# A minibinder for an EfeO-type cupredoxin-like protein

Our target was the EfeO-type cupredoxin-like domain-containing protein from a Thermoleophilaceae bacterium.

Target sequence: MRRLLPVLWVVLAALAGCGGDDPPTRTVRVGAGEPVRVSGSEYTFDPGRIIVAGGPARLRVTLDNQGDLAHNIKVLDGDAEIGGLSSFPAGEERTTTVAVEPGRYRLVCTVADHEELGMEGELEVRP

Starting binder: GSALEKALKYYQKELKKNEKNIKDNKEELQVLKPGSKLYKAIQARLKEAKKKRKFLRRMVRALKKALA

Modelled complex:
Amino acid sequence: MRRLLPVLWVVLAALAGCGGDDPPTRTVRVGAGEPVRVSGSEYTFDPGRIIVAGGPARLRVTLDNQGDLAHNIKVLDGDAEIGGLSSFPAGEERTTTVAVEPGRYRLVCTVADHEELGMEGELEVRP
Amino acid sequence: GSALEKALKYYQKELKKNEKNIKDNKEELQVLKPGSKLYKAIQARLKEAKKKRKFLRRMVRALKKALA
Repeated sequence: MRRLLPVLWVVLAALAGCGGDDPPTRTVRVGAGEPVRVSGSEYTFDPGRIIVAGGPARLRVTLDNQGDLAHNIKVLDGDAEIGGLSSFPAGEERTTTVAVEPGRYRLVCTVADHEELGMEGELEVRP
Repeated sequence: GSALEKALKYYQKELKKNEKNIKDNKEELQVLKPGSKLYKAIQARLKEAKKKRKFLRRMVRALKKALA
């Protein structure tokens, strides 16, 4: 007679599992001379938003590929690529230097369809 | 450029992007364990990308013919 209790537990578990939104994109603020580290995985950059205080600047950007796939990071001004990394394997990291003026830029992974899947971010350079 | 020439350039650019996406997805499948969740997801997206390639190739061919 103890086999009728599992149904109530399943209902409570279903309610607990359904309500979450994705975590908010993490924002990092750096000075113009400070290095920037970004973690990459399928299919996100973390932080997804970077604010550089006091441009113009030469940014040292490191992508740490924590995923299972090859990734890169490109810095775009509108449609123009102004810097970034070639793709490289999972479990590795690479660093590049990108010269930036004050403005707003996109960060994208250009491997396959990763950008469409959410592997993008923002870079803001303040005067 | 005419409207047809602008459309041709647009679809040629889209086709080049799509062909790179297909190539990259095939390379991803080569380094993943077959039957894994990620493998199956990429395999499904590759199938959709190949359907899009067929459409893009038809558009480019038709626009080239119209401009000939």

Every structure and outcome here was computed, and none has been tested by experiment.

## The target's loops

We began with two binder replacements, L32T and L38H. The predicted consequence was much weaker binding. Both leucines, one in the binder's loop and one in helix 2, had rested against target L69, and without them no reliable pose emerged. More polar side chains may suit that greasy neighbour poorly, though we could not separate the two effects.

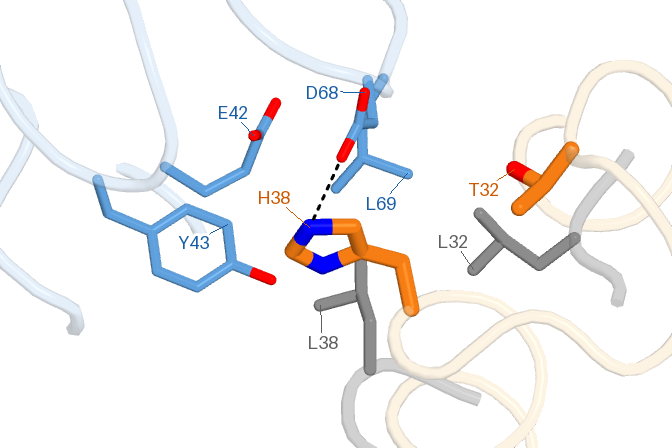
Binder L32T and L38H near target D68 and L69, with old side chains gray, new ones orange and target residues blue. In every panel, a dashed line is a polar contact in that particular model; the text counts only contacts that most of the models share.

The next design paired K20D with L32E. Relative to the working design, still our starting sequence, it greatly weakened the predicted association. K20, in helix 1, had hydrogen-bonded to the backbone of target T110. Aspartate cannot donate that bond, and glutamate put a charge where L32 had met target L69. Either could explain why the binder found no convincing placement.

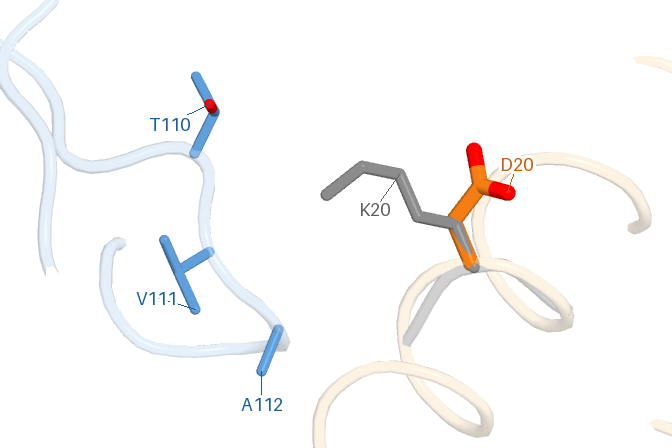
Binder K20D near target T110, V111 and A112.

Then came D24N with I42M, which seemed to leave the modelled affinity far lower. D24, in helix 1, had lain against target A112 and hydrogen-bonded to its backbone, while I42, in helix 2, had touched target L69. Both replacements look mild, one removing a charge and the other a branch, yet together they left the pose uncertain.

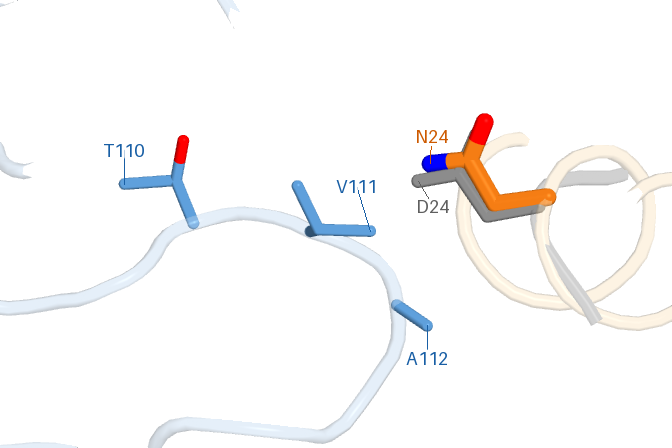
Binder D24N near target T110, V111 and A112.

For E28D alone, the prediction was a large setback. From helix 1, E28 had both leaned on target L69 and hydrogen-bonded to target H114. Aspartate keeps the charge but is one carbon shorter, and it gave no dependable complex, which suggested that reach mattered.

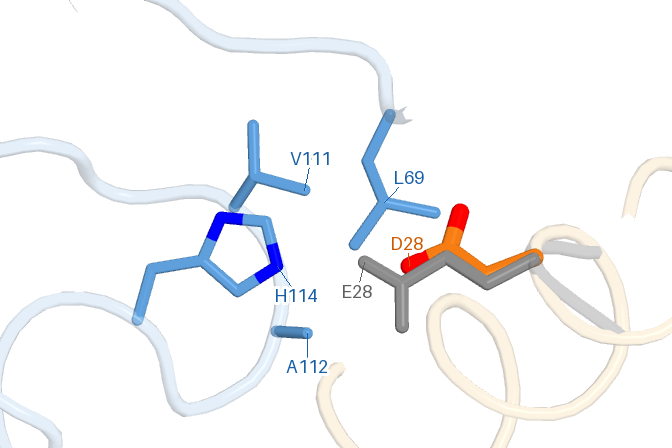
Binder E28D near target L69 and H114.

## Around target D113 and L69

With R45A, the binder's computed hold on the target loosened sharply. This helix 2 arginine had made a hydrogen bond to target Y43, a salt bridge to target D113 and a contact with target L117. A methyl group has neither the length nor the polarity for those jobs, and no clear pose remained.

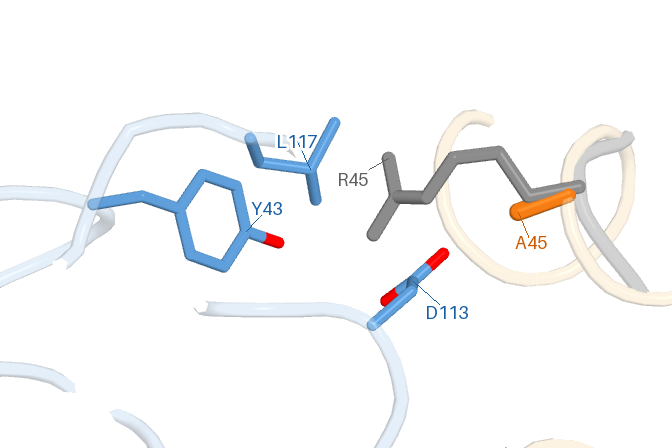
Binder R45A near target Y43, D113 and L117.

The variant with K20R and E28G was predicted to bind far less avidly than the working design, and its placement was unresolved. Arginine could in principle still donate to the backbone of target T110. Glycine, however, removed the side chain that had spanned target L69 and H114, and it tends to destabilize helices. That made E28G the likelier cause, although it was not tested alone.

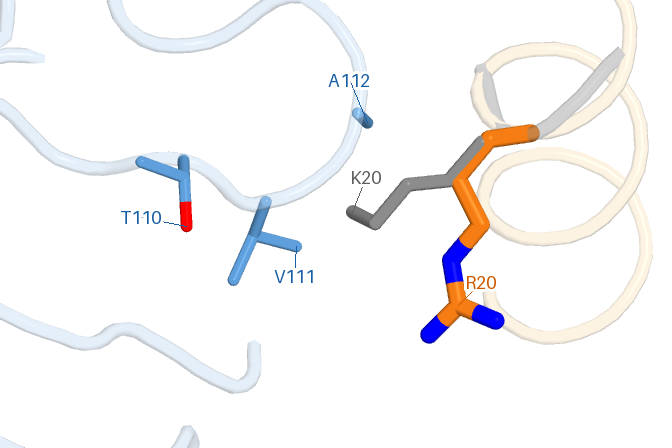
Binder K20R near target T110, V111 and A112.

R45T came next, and its predicted consequence was greatly weakened binding. Threonine has a hydroxyl, but it is uncharged and probably too short to replace the arginine's links to target Y43 and D113. The binder had no well-defined position.

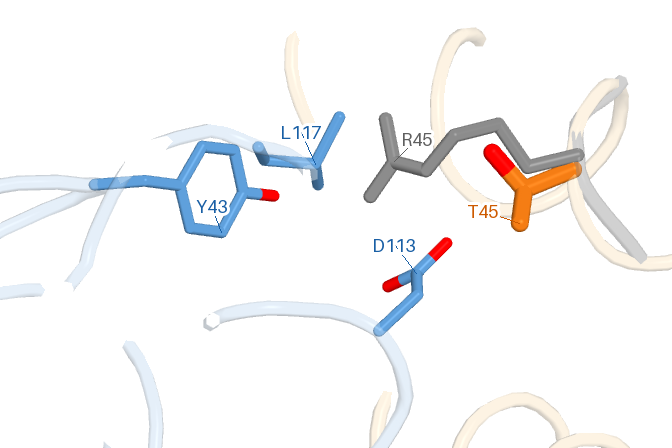
Binder R45T near target Y43, D113 and L117.

Relative to the working design, R45S also left the modelled association far weaker, with no trustworthy pose. Serine lacks threonine's branch, so branching was unlikely to be the whole problem. All three small side chains apparently left too much of the arginine's space unfilled.

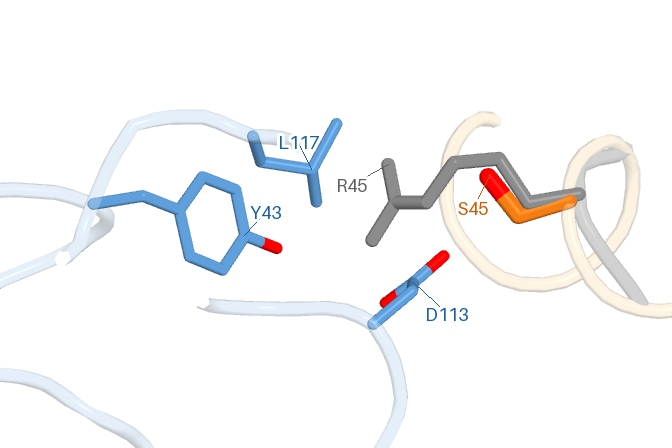
Binder R45S near target Y43, D113 and L117.

N21H together with R45F appeared to leave the predicted affinity about where it was. The pose, though, was different. N21, in helix 1, had touched target A112 and D113 and hydrogen-bonded to the D113 backbone. H21 still touched D113 but bonded to target E116, while F45 lay against A112 and D113 with no salt bridge. A bulky ring may thus serve in another arrangement, at least alongside H21. We kept the working design.

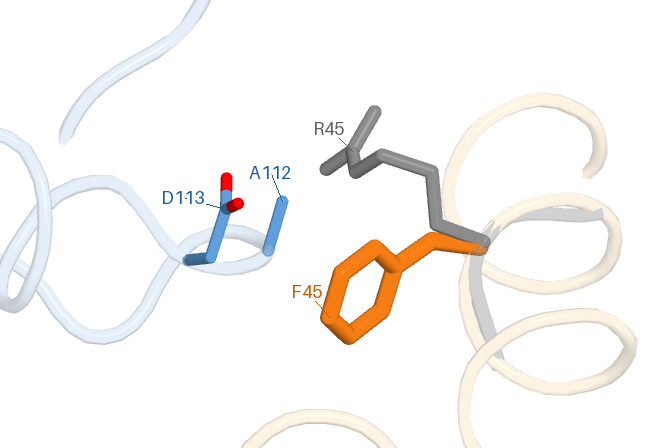
Binder R45F near target A112 and D113.

For E28R with L32M, the computed verdict was a major setback. Both original side chains had touched target L69, and no credible pose survived their replacement. Methionine is still hydrophobic, whereas arginine reverses the charge and cannot accept a hydrogen bond from target H114 as glutamate can. We could suspect E28R, but the pair did not isolate it.

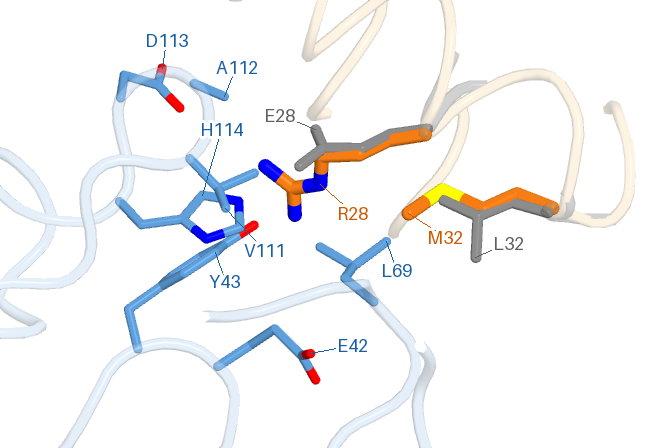
Binder E28R and L32M near target L69 and H114.

With K20E and I42L, the modelled hold was essentially unchanged. Neither new residue kept a steady contact, so the bond to target T110 and one contact with target L69 were gone, as was the bond from binder D24 to target A112. Meanwhile, binder L32 picked up target D68 and binder L38 picked up target E42, perhaps in compensation. These replacements were not carried forward.

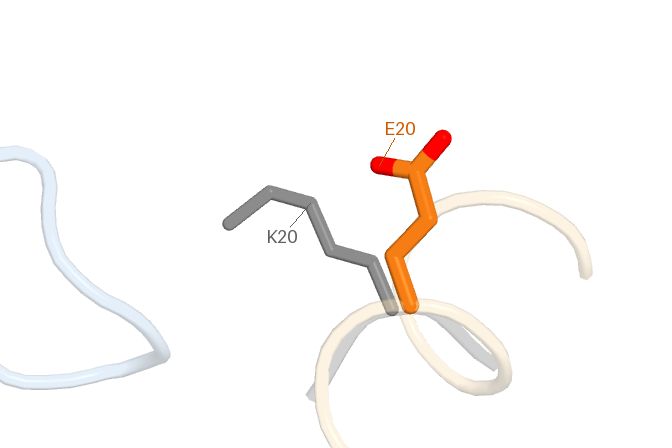
Binder K20E, with no target residue close enough to be drawn.

## The two helices at the interface

The variant with N21T and Q30K was expected to bind more avidly than the working design. T21 still touched target A112 and D113, but its hydrogen bond went to the backbone of A112, where asparagine's had gone to that of D113. A short side chain bearing both a hydroxyl and a methyl may fit closely against this loop. Position 30, also in helix 1, had no lasting target contact before or after, but its share remained unknown. This became the working design.

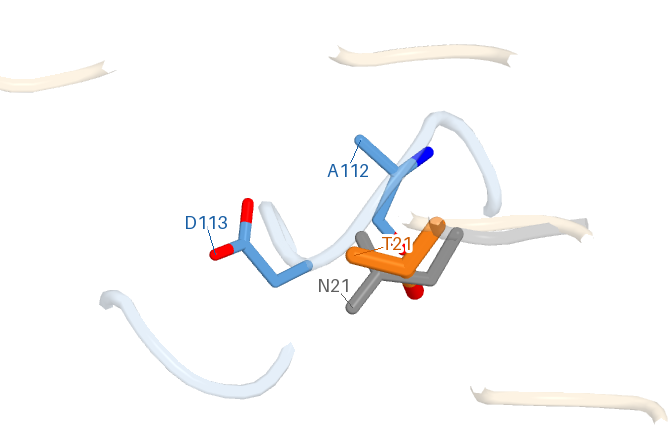
Binder N21T near target A112 and D113.

On that background, the predicted consequence of I42A was much weaker binding, without a settled pose. Isoleucine had reached target L69, and alanine probably left a gap. Leucine had been tolerated here alongside K20E even without that contact, so the bulk may also help support the binder's own helices.

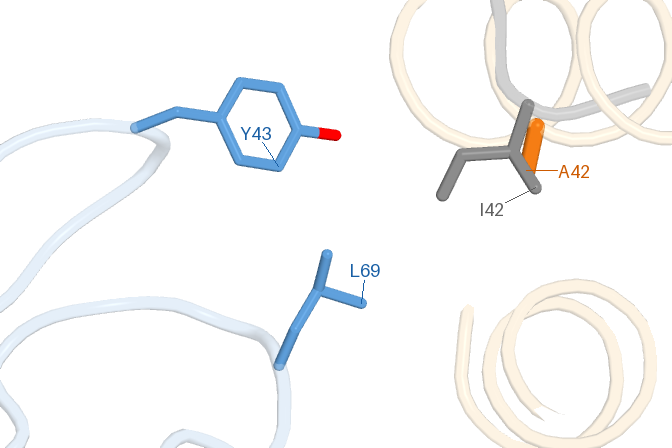
Binder I42A near target Y43 and L69.

Relative to the working design, E14K strengthened the computed association. Neither residue at this helix 1 position made a steady target contact, so the contacts did not explain the gain. More positive charge might suit an acidic target, but that was conjecture. K14 joined the working design.

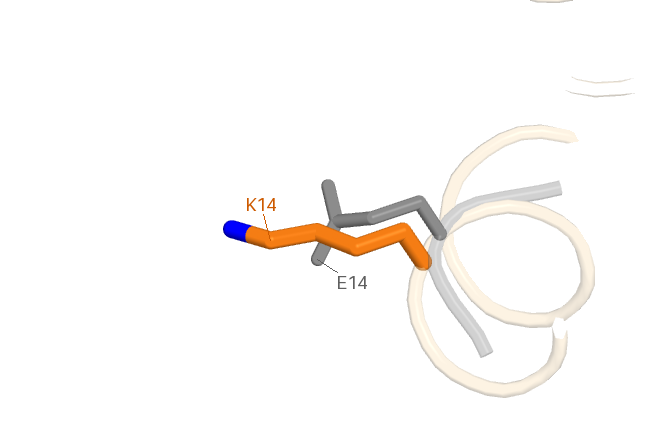
Binder E14K, with no target residue close enough to be drawn.

Next, N25H seemed to leave the predicted affinity higher. N25, in helix 1, had only grazed target A112 and D113, whereas histidine hydrogen-bonded to D113. Its longer reach plausibly brought a donor within range of that acidic residue. The gain came even though binder T21 lost touch with target D113 and binder R45 with target L117. We carried H25 forward.

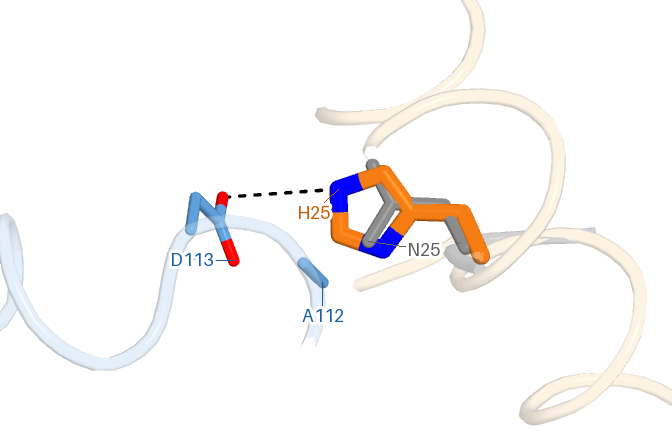
Binder N25H near target A112 and D113.

R45K came out as a predicted setback. Lysine preserved the salt bridge to target D113, but gave up arginine's packing against that residue and its hydrogen bond to target Y43. The bond from binder H25 to D113 also disappeared. Charge alone evidently fell short, perhaps because arginine's broad, flat tip can serve several partners at once.

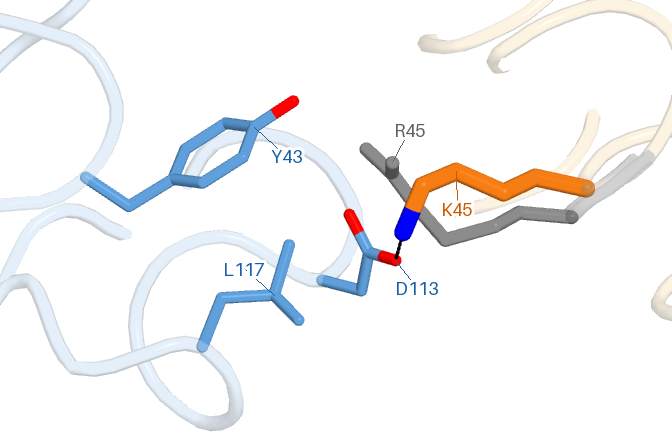
Binder R45K near target Y43, D113 and L117.

With E28L, the modelled hold loosened greatly, and no pose could be trusted. Leucine might have suited target L69, but it cannot make glutamate's hydrogen bond to target H114. This position appeared to need more than a hydrophobic surface.

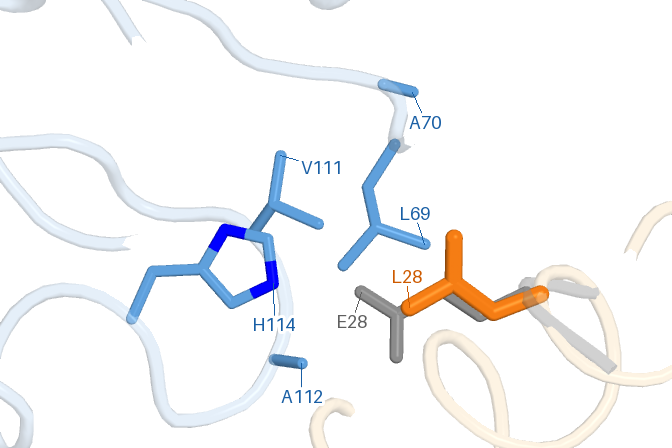
Binder E28L near target L69 and H114.

We also revisited E28D, now with T21, K30, K14 and H25 in place. This variant was predicted to bind far less avidly than the working design. This time there was a pose to inspect: D28 still touched target L69 but made no bond to target H114, and binder H25 lost its bond to target D113. Shortening one side chain had apparently disturbed two polar links.

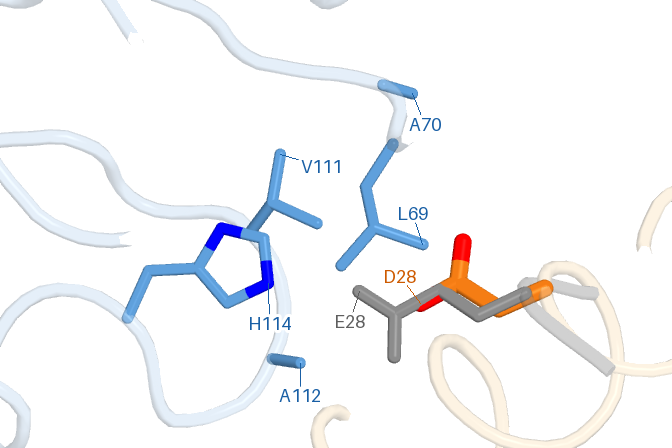
Binder E28D near target L69 and H114.

## The whole interface

The best design carried E14K, N21T, N25H and Q30K, all in helix 1. It was predicted to bind far better than the start, with a confidently modelled interface.

Final binder: GSALEKALKYYQKKLKKNEKTIKDHKEELKVLKPGSKLYKAIQARLKEAKKKRKFLRRMVRALKKALA

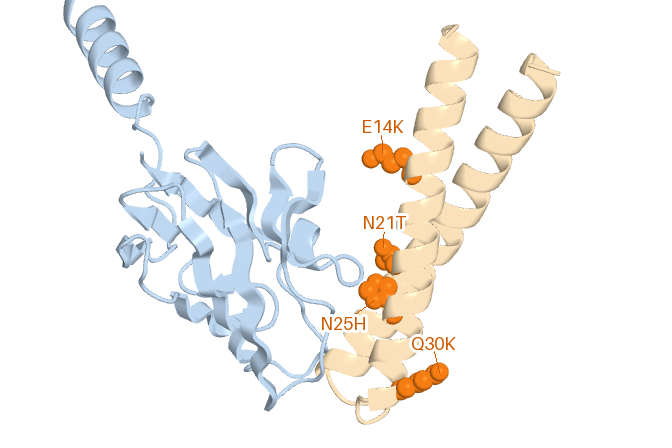
The final complex, with the target pale blue, the binder pale orange and side chains that differ from the start as orange spheres.

What did this target want? The predictions favored polar side chains along helix 1 that could meet the backbone of a target loop. Binder K17, T21 and D24 hydrogen-bonded to target A112, and binder K20 to target T110, although that last bond could be lost in one paired design without net cost. Target D113 was best served by histidine at binder position 25 and arginine at 45, which also reached target Y43.

Around target L69, the predictions favored large hydrophobic residues at binder positions 32, 38 and 42, although the evidence for 32 and 38 came only from paired replacements. Beside them, position 28 called for glutamate, long enough to touch L69 and polar enough to bond to target H114.

The predictions argued against shortening E28 or removing its carboxylate, against small residues or lysine at 45, and against alanine at 42. Even replacements that kept the charge, such as E28D and R45K, weakened predicted binding, so length and shape appeared to matter too.